Substitutions in a minibinder against a response regulatory domain-containing protein

Target sequence: MKKGNILLVDDDEIYLYLVKKILSKISERIAISSFTDGEQAINFITNQTEVHQEVPEVILLDVNMPFLDGWGFLVEFEKLKPKLEKSIRIYLVTSSALPSDKQKAKEFQELTGYFVKPITEDNLKNILTEVYETNF

Starting binder sequence: DDELREERRELIQLLVRLRELREELREVARRLRELRRRRGDPEDEEEYRRLKRRRERLREEIRELFQKFEEKLAQLVDKLIEFRDERRRQ

Here is the predicted structure of the unmutated complex.
């Protein structure tokens, strides 16, 4: 039985495949969903919220995506936030180590963390521990 | 083993191709964002529509190629497990 839901949003299919494998290694009880497009991800969460279905507890969000990018996702998510029945922790996972991008991320209160790719197994374990061990 | 080496080479070629398509998709998306900011003349509007179609074709091509990569990787893993199991019986 699945005990949690993580959403991956990133246009890189190979990255998504690898992160899914690492997460499954850490815990078989976490359901993992993914989208390669920020708009598809926002539409998914919006629909789940509207029909009172499960939304993710964690979103790992890329910035540079070809349709709706990560910044655009965060703008749309802010509009959705008042309708959510539970808090969602959003972590940015990006190729950019630029101080300007890190500073821009601080403008979004919904962000819990910021990681520069490649995200490591230790990073993922820390996220899961922070979210699930204290929230059983 | 020459067969396993060739299968690995094919997987690497798929990874390279996927990277190339993703880079192209990102460039098309950049151009679309630039065109959306501009007030259109007819030529810009035609380019915009053409690039939108190309973006969707690239998305579909990437999805199909990644599915092929997943299938080939699963087949290789299955062969490695079967090969190991046969050696244990012998």
């Amino acid at each position: 039985m699945k005990k949690g839901n993580i959403l991956l949003v990133d246009d890189d299919e190979i990255y998504l495949y690898l992160v899914k494998k690492i997460l499954s290694k850490i815990s078989e009880r976490i359901a993992i969903s993914s989208f390669t497009d920020g708009e598809q991800a926002i539409n998914f969460i919006t629909n789940q919220t509207e029909v009172h279905q499960e939304v993710p507890e964690v979103i790992l969000l890329d910035v540079n995506m070809p349709f709706l990018d990560g910044w655009g996702f965060l703008v749309e998510f802010e509009k959705l936030k008042p309708k959510l029945e539970k808090s969602i922790r959003i972590y940015l996972v990006t190729s950019s180590a630029l101080p300007s991008d890190k500073q821009k991320a601080k403008e979004f209160q919904e962000l819990t963390g910021y990681f520069v790719k490649p995200i490591t197994e230790d990073n993922l374990k820390n996220i899961l521990t922070e979210v699930y061990e204290t929230n059983f | 083993d020459d067969e396993l080496r060739e299968e690995r080479r094919e997987l690497i070629q798929l990874l390279v191709r996927l990277r190339e398509l993703r880079e192209e998709l990102r460039e098309v998306a950049r151009r679309l964002r630039e065109l959306r900011r501009r007030r259109g003349d007819p030529e810009d509007e035609e380019e915009y529509r053409r690039l939108k179609r190309r973006r969707e074709r690239l998305r579909e091509e990437i999805r199909e190629l990644f599915q092929k990569f997943e299938e080939k990787l699963a087949q290789l893993v299955d062969k490695l497990i079967e090969f190991r199991d046969e050696r244990r019986r012998q």

The target is a response regulatory domain-containing protein, or one domain of it. The site combines a target helix bearing E13, I14 and Y17 with loops carrying the acidic D11 and D12 and the nonpolar P66 and F67. The 90-residue binder faces it with two helices. All structures and effects on binding come from computation, not experiment. Each candidate is built from and compared with the baseline, the best design so far.

Candidate 1. Binder helix 2 receives E to L at position 56 and R to I at position 59. Both original residues touch target F67, and R59 forms a salt bridge with target D37. The candidate ranks far lower and is discarded. The model cannot place it reliably, so contacts cannot explain the result.

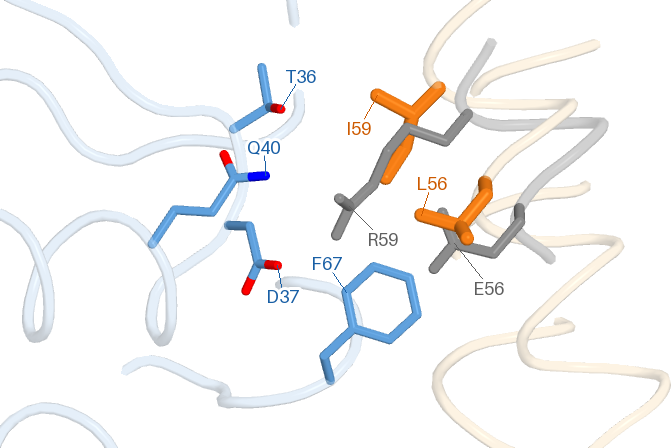
E to L at position 56 and R to I at position 59 near target D37 and F67, with old side chains gray, new ones orange and target residues blue. These views use one predicted model apiece and draw its polar contacts as dashes; the text follows the consensus of the predictions, so the two can differ.

Candidate 2. The substitutions are L to Y at position 18, L to M at position 32 and L to F at position 73. Binder L18 touches target I14, L32 has no lasting contact, and L73 touches target Y17. This design ranks higher and becomes the baseline. Y18 keeps the I14 contact and hydrogen-bonds to target D12 and the backbone of E13 and I14. F73 spans target Y17 and L18, while M32 stays unengaged. The aromatic rings probably supply the gain, though neither is tested alone.

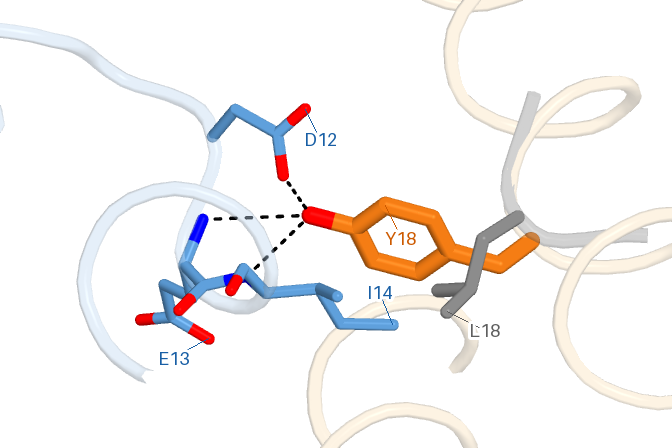
L to Y at position 18 beside target D12, E13 and I14, with the old binder laid onto the new pose.

Candidate 3. R to H at position 26 replaces a helix 1 residue that now only grazes target N64. By the model, the candidate is more likely to bind, and H26 is kept. It hydrogen-bonds to target D11 and rests against N64 and P66. A compact polar ring apparently suits the junction of these loops better than a long, flexible chain.

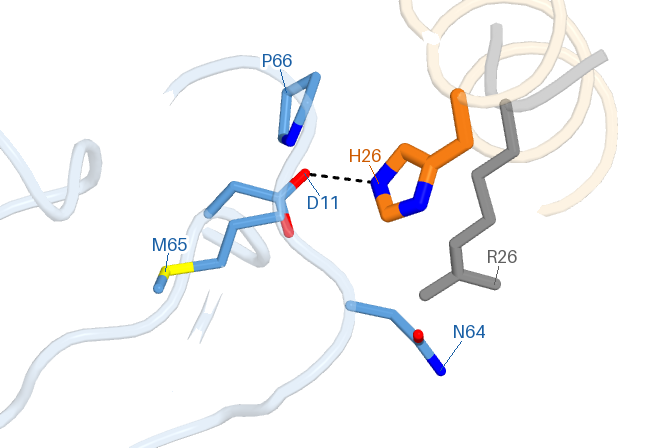
R to H at position 26 with target D11, N64, M65 and P66.

Candidate 4. This combines A to R at position 29, R to S at position 55 and E to I at position 70, where the baseline touches target P66, F67 and Y17, respectively. It ranks lower and is dropped. R29 adds a salt bridge to target D11 and I70 still meets Y17, but S55 loses F67. Reduced coverage of that ring may outweigh the new charge pair.

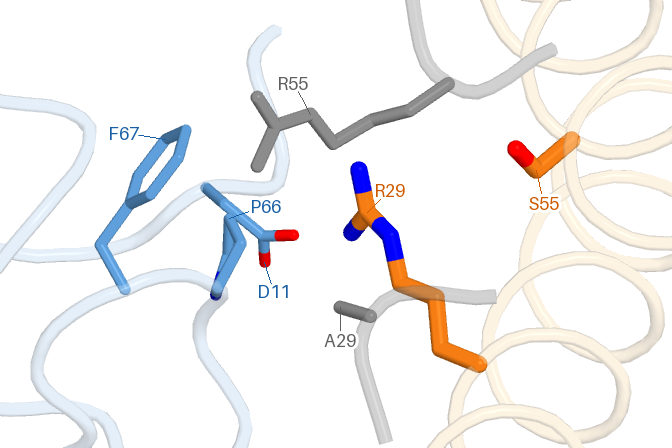
A to R at position 29 and R to S at position 55 with target D11, P66 and F67.

Candidate 5. Helix 2 receives F to H at position 66 and F to I at position 73. F66 covers target E13, I14 and Y17, and F73 covers target Y17 and L18. Predicted binding becomes far less likely, so the baseline stands. No dependable arrangement emerges, perhaps because both substitutions remove nonpolar surface facing the target helix.

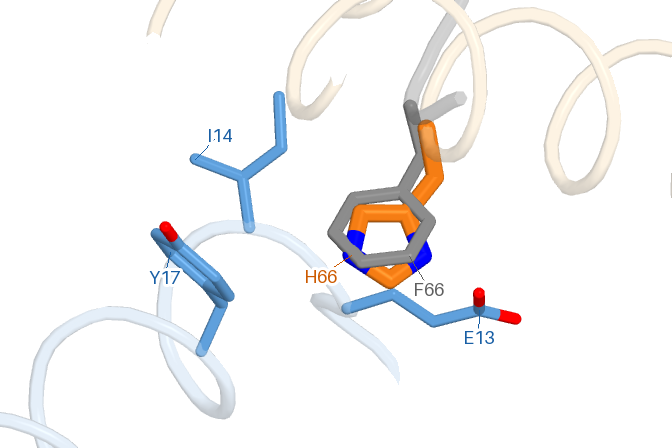
F to H at position 66 with target E13, I14 and Y17.

Candidate 6. L to T at position 25 and E to M at position 70 alter residues touching target P66 and Y17, respectively. The design ranks far lower and is set aside. Both contacts persist, and T25 also reaches target F67. However, binder L15 leaves target I14, and binder F69 and F73 leave Y17, suggesting poorer seating on the target helix.

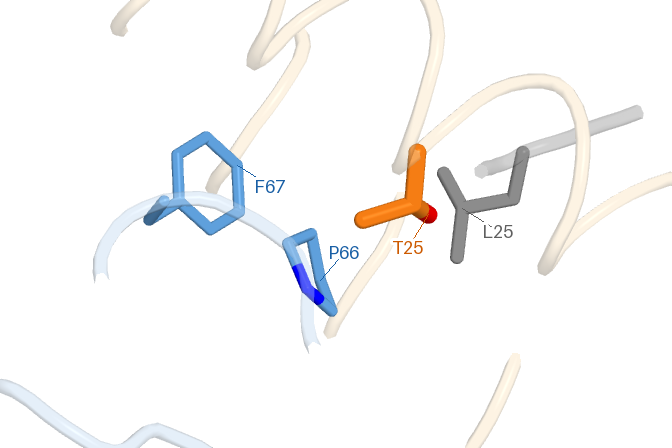
L to T at position 25 with target P66 and F67.

Candidate 7. Helix 1 receives Y to E at position 18 and R to P at position 22. Y18 hydrogen-bonds to target D12 and the adjacent backbone, while R22 forms salt bridges with D11 and D12. The candidate ranks far lower and is not kept. Its placement is uncertain, but glutamate could repel the acidic loop, and proline could distort the binder helix.

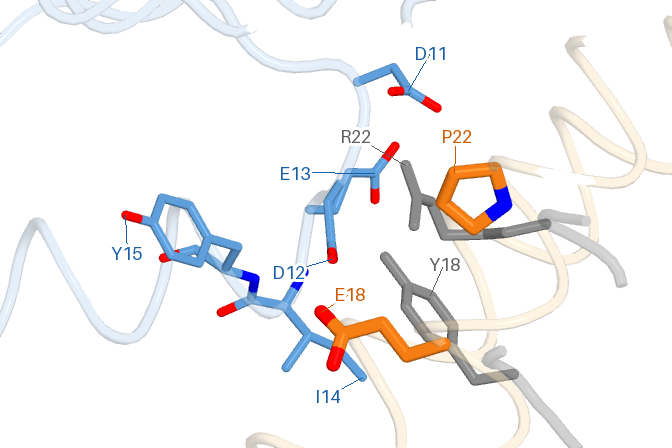
Y to E at position 18 and R to P at position 22, laid onto the earlier pose near target D11 to Y15.

Candidate 8. The substitutions are Y to R at position 18, which contacts target D12 to I14, and F to Y at position 73, which contacts target Y17 and L18. The model finds binding far less likely, and the baseline holds. R18 pairs with D12 and touches I14, while Y73 keeps both neighbors. Losing the hydrogen bonds from Y18 to the target backbone may be costly, as may the added hydroxyl at position 73.

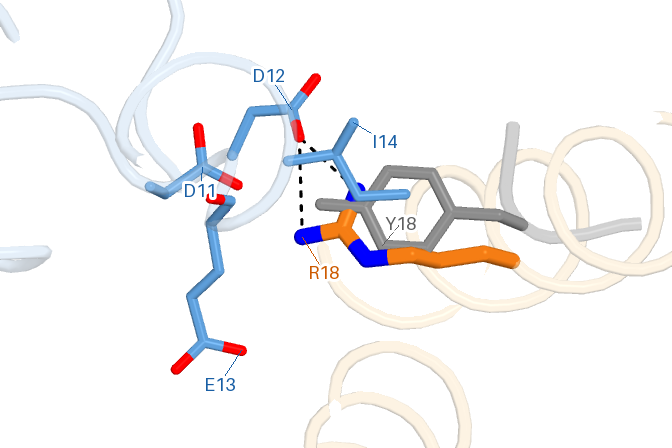
Y to R at position 18 with target D11 to I14.

Candidate 9. A to M at position 29 accompanies F to L at position 69. A29 lies against target P66, and F69 against target I14 and Y17. Ranking far lower, the pair is discarded. With no reliable modelled complex, crowding at the loop and thinner packing on the helix remain conjectures.

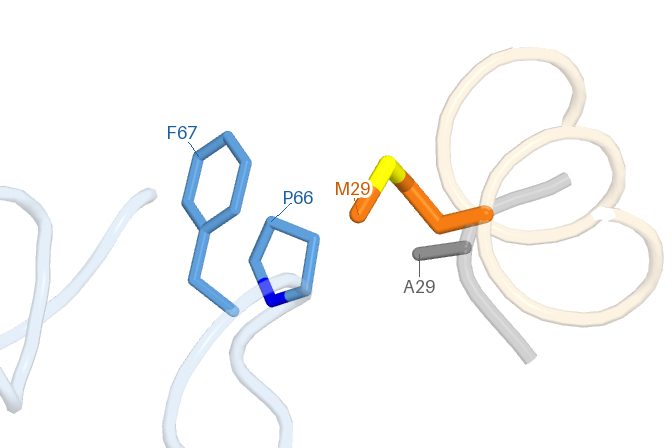
A to M at position 29 with target P66 and F67.

Candidate 10. R to T at position 22 replaces the salt-bridge partner of target D11 and D12, and E to A at position 70 replaces a neighbor of target Y17. This candidate ranks far lower and is dropped. A70 still touches Y17, but T22 has no stable contact, so the lost salt bridges are the likelier cause.

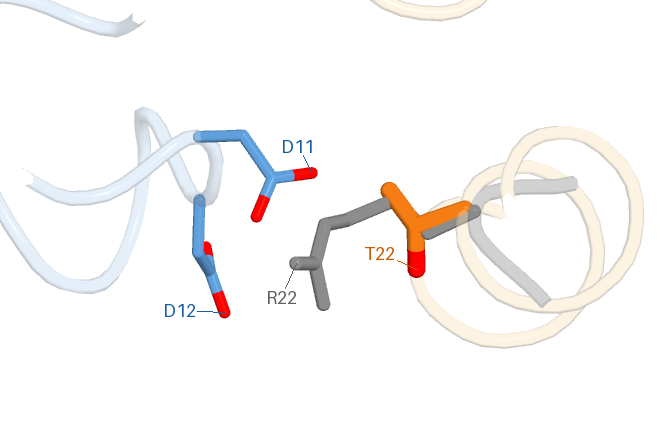
R to T at position 22 with target D11 and D12.

Candidate 11. Helix 2 receives R to H at position 63 and E to S at position 70. R63 only brushes target E13, and E70 lies on target Y17. The design ranks higher, and both substitutions carry forward. H63 packs against and hydrogen-bonds to E13, while S70 retains Y17. The new bond plausibly helps, as may added bonds from binder R33 to the backbone of target M65 and F67.

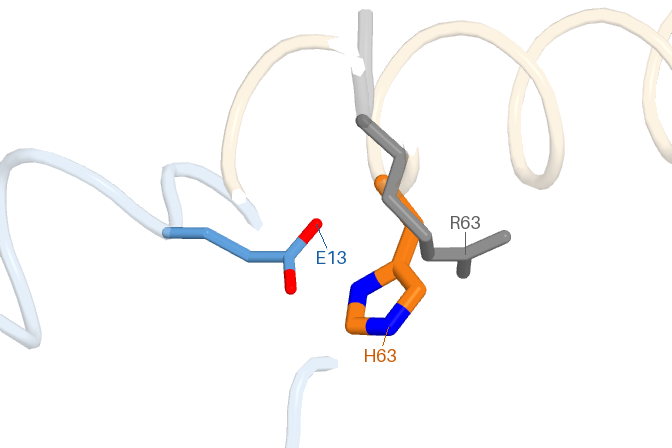
R to H at position 63 with target E13.

Candidate 12. This pairs E to D at position 56, at the fringe of target F67, with F to M at position 69, against target I14. It is less likely to bind, by the model, and is not retained. Contacts at both positions are unchanged and explain little, although binder Y18 loses its packing against target D12.

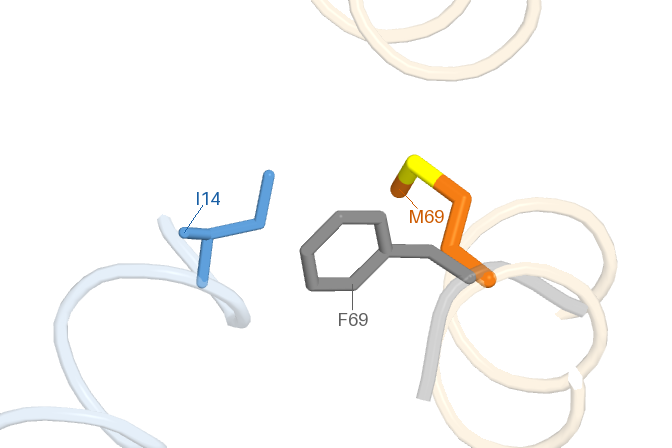
F to M at position 69 with target I14.

Candidate 13. The substitutions are R to F at position 55 and A to E at position 74. R55 touches target F67 and hydrogen-bonds to the P66 backbone, whereas A74 has no regular partner. The candidate ranks higher and becomes the baseline. F55 lies against P66 and F67, and binder A29 and M32 now reach F67 too. E74 hydrogen-bonds to target Y17 and forms a salt bridge with target K21. Fuller nonpolar coverage, the new polar contacts or both may account for the gain.

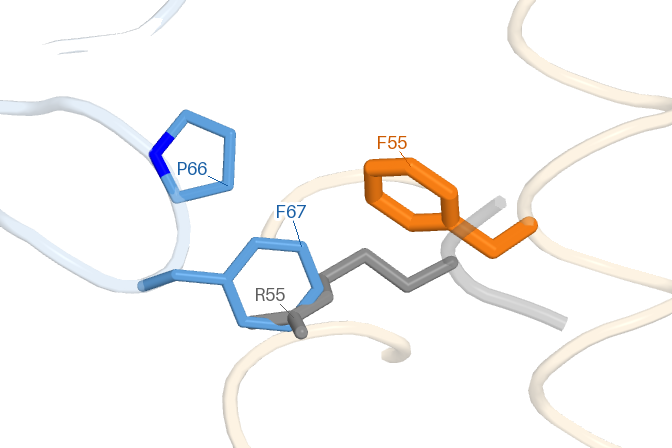
R to F at position 55 with target P66 and F67.

Candidate 14. L to I at position 4 and I to Q at position 12 change helix 1 residues without sustained target contact. The ranking is essentially unchanged, and the baseline stays. Neither new residue engages the target, which probably explains the neutral result.

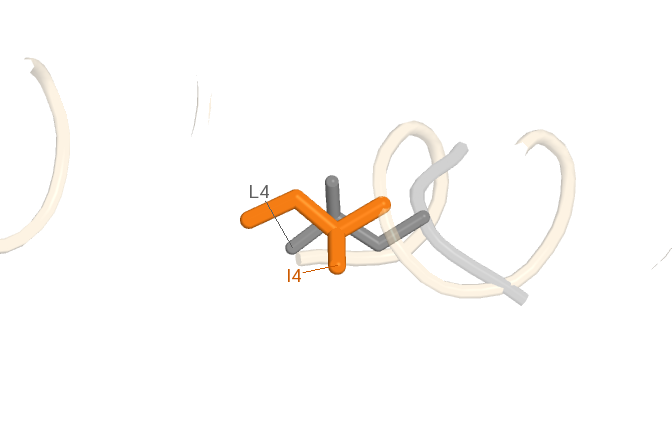
L to I at position 4, with no target residue near enough to draw.

Candidate 15. This combines F to H at position 66, F to Y at position 73 and E to F at position 74. Together the old residues contact target E13, I14, Y17, L18 and K21. The design ranks lower and is discarded. H66 keeps only E13, Y73 loses K21, and F74 finds no steady partner. The target helix thus loses both packing and polar contacts, a likely reason for the decline.

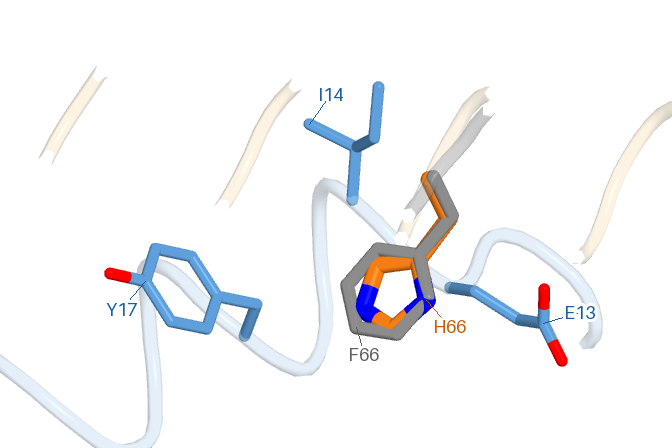
F to H at position 66 with target E13, I14 and Y17.

Candidate 16. The substitutions are R to D at position 33, F to M at position 55 and S to T at position 70. R33 touches target F67 and hydrogen-bonds to its backbone, F55 covers target P66 and F67, and S70 meets target Y17. By the model, binding is about equally likely, so the baseline is retained. D33 and M55 still touch F67, and T70 touches Y17, suggesting that these positions tolerate change when such packing survives.

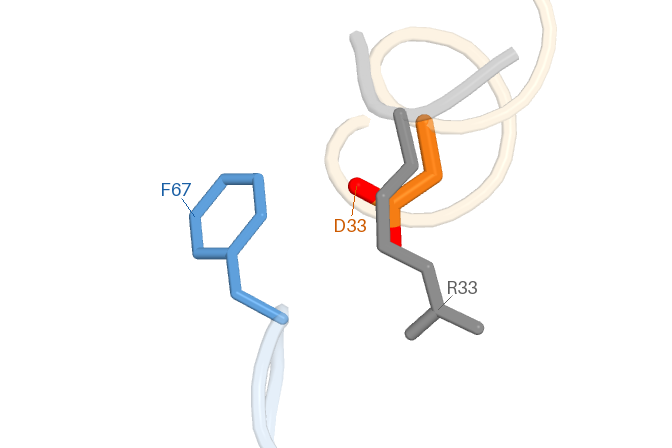
R to D at position 33 with target F67.

The best design is candidate 13, which ranks far higher than the start and has a confidently predicted interface. It carries the new residues Y18, H26, M32, F55, H63, S70, F73 and E74.

Final binder sequence: DDELREERRELIQLLVRYRELREELHEVARRMRELRRRRGDPEDEEEYRRLKRRFERLREEIHELFQKFSEKFEQLVDKLIEFRDERRRQ

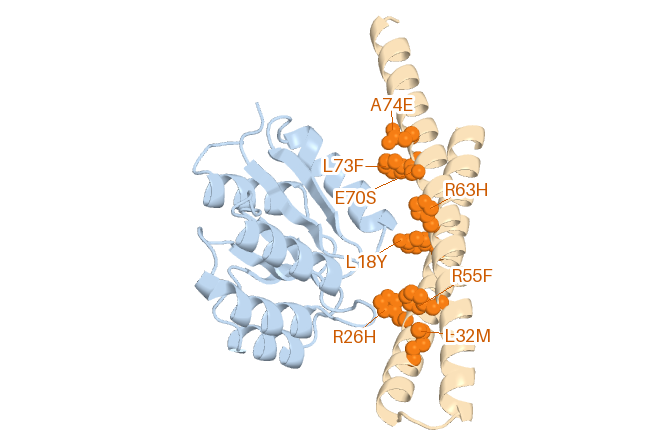
The final complex, with the target pale blue, the binder pale orange and side chains that differ from the start as orange spheres.

At the target's acidic stretch, D11 to E13, the predictions favor binder Y18 for packing and hydrogen bonds, R22 for salt bridges, and histidines at positions 26 and 63. Along target I14, Y17, L18 and K21, they favor phenylalanines at binder positions 66, 69 and 73, with E74 opposite the lysine. Around target P66 and F67, they favor a small residue at binder position 29 and a sizable nonpolar one at 55, while position 70 accepts serine or threonine. They disfavor designs that replace binder Y18, R22 or L25, enlarge A29, put nonpolar residues at both 56 and 59, or make the three phenylalanines nonaromatic or more polar. Only H26 is tested alone, so the other preferences are inferred from combined substitutions.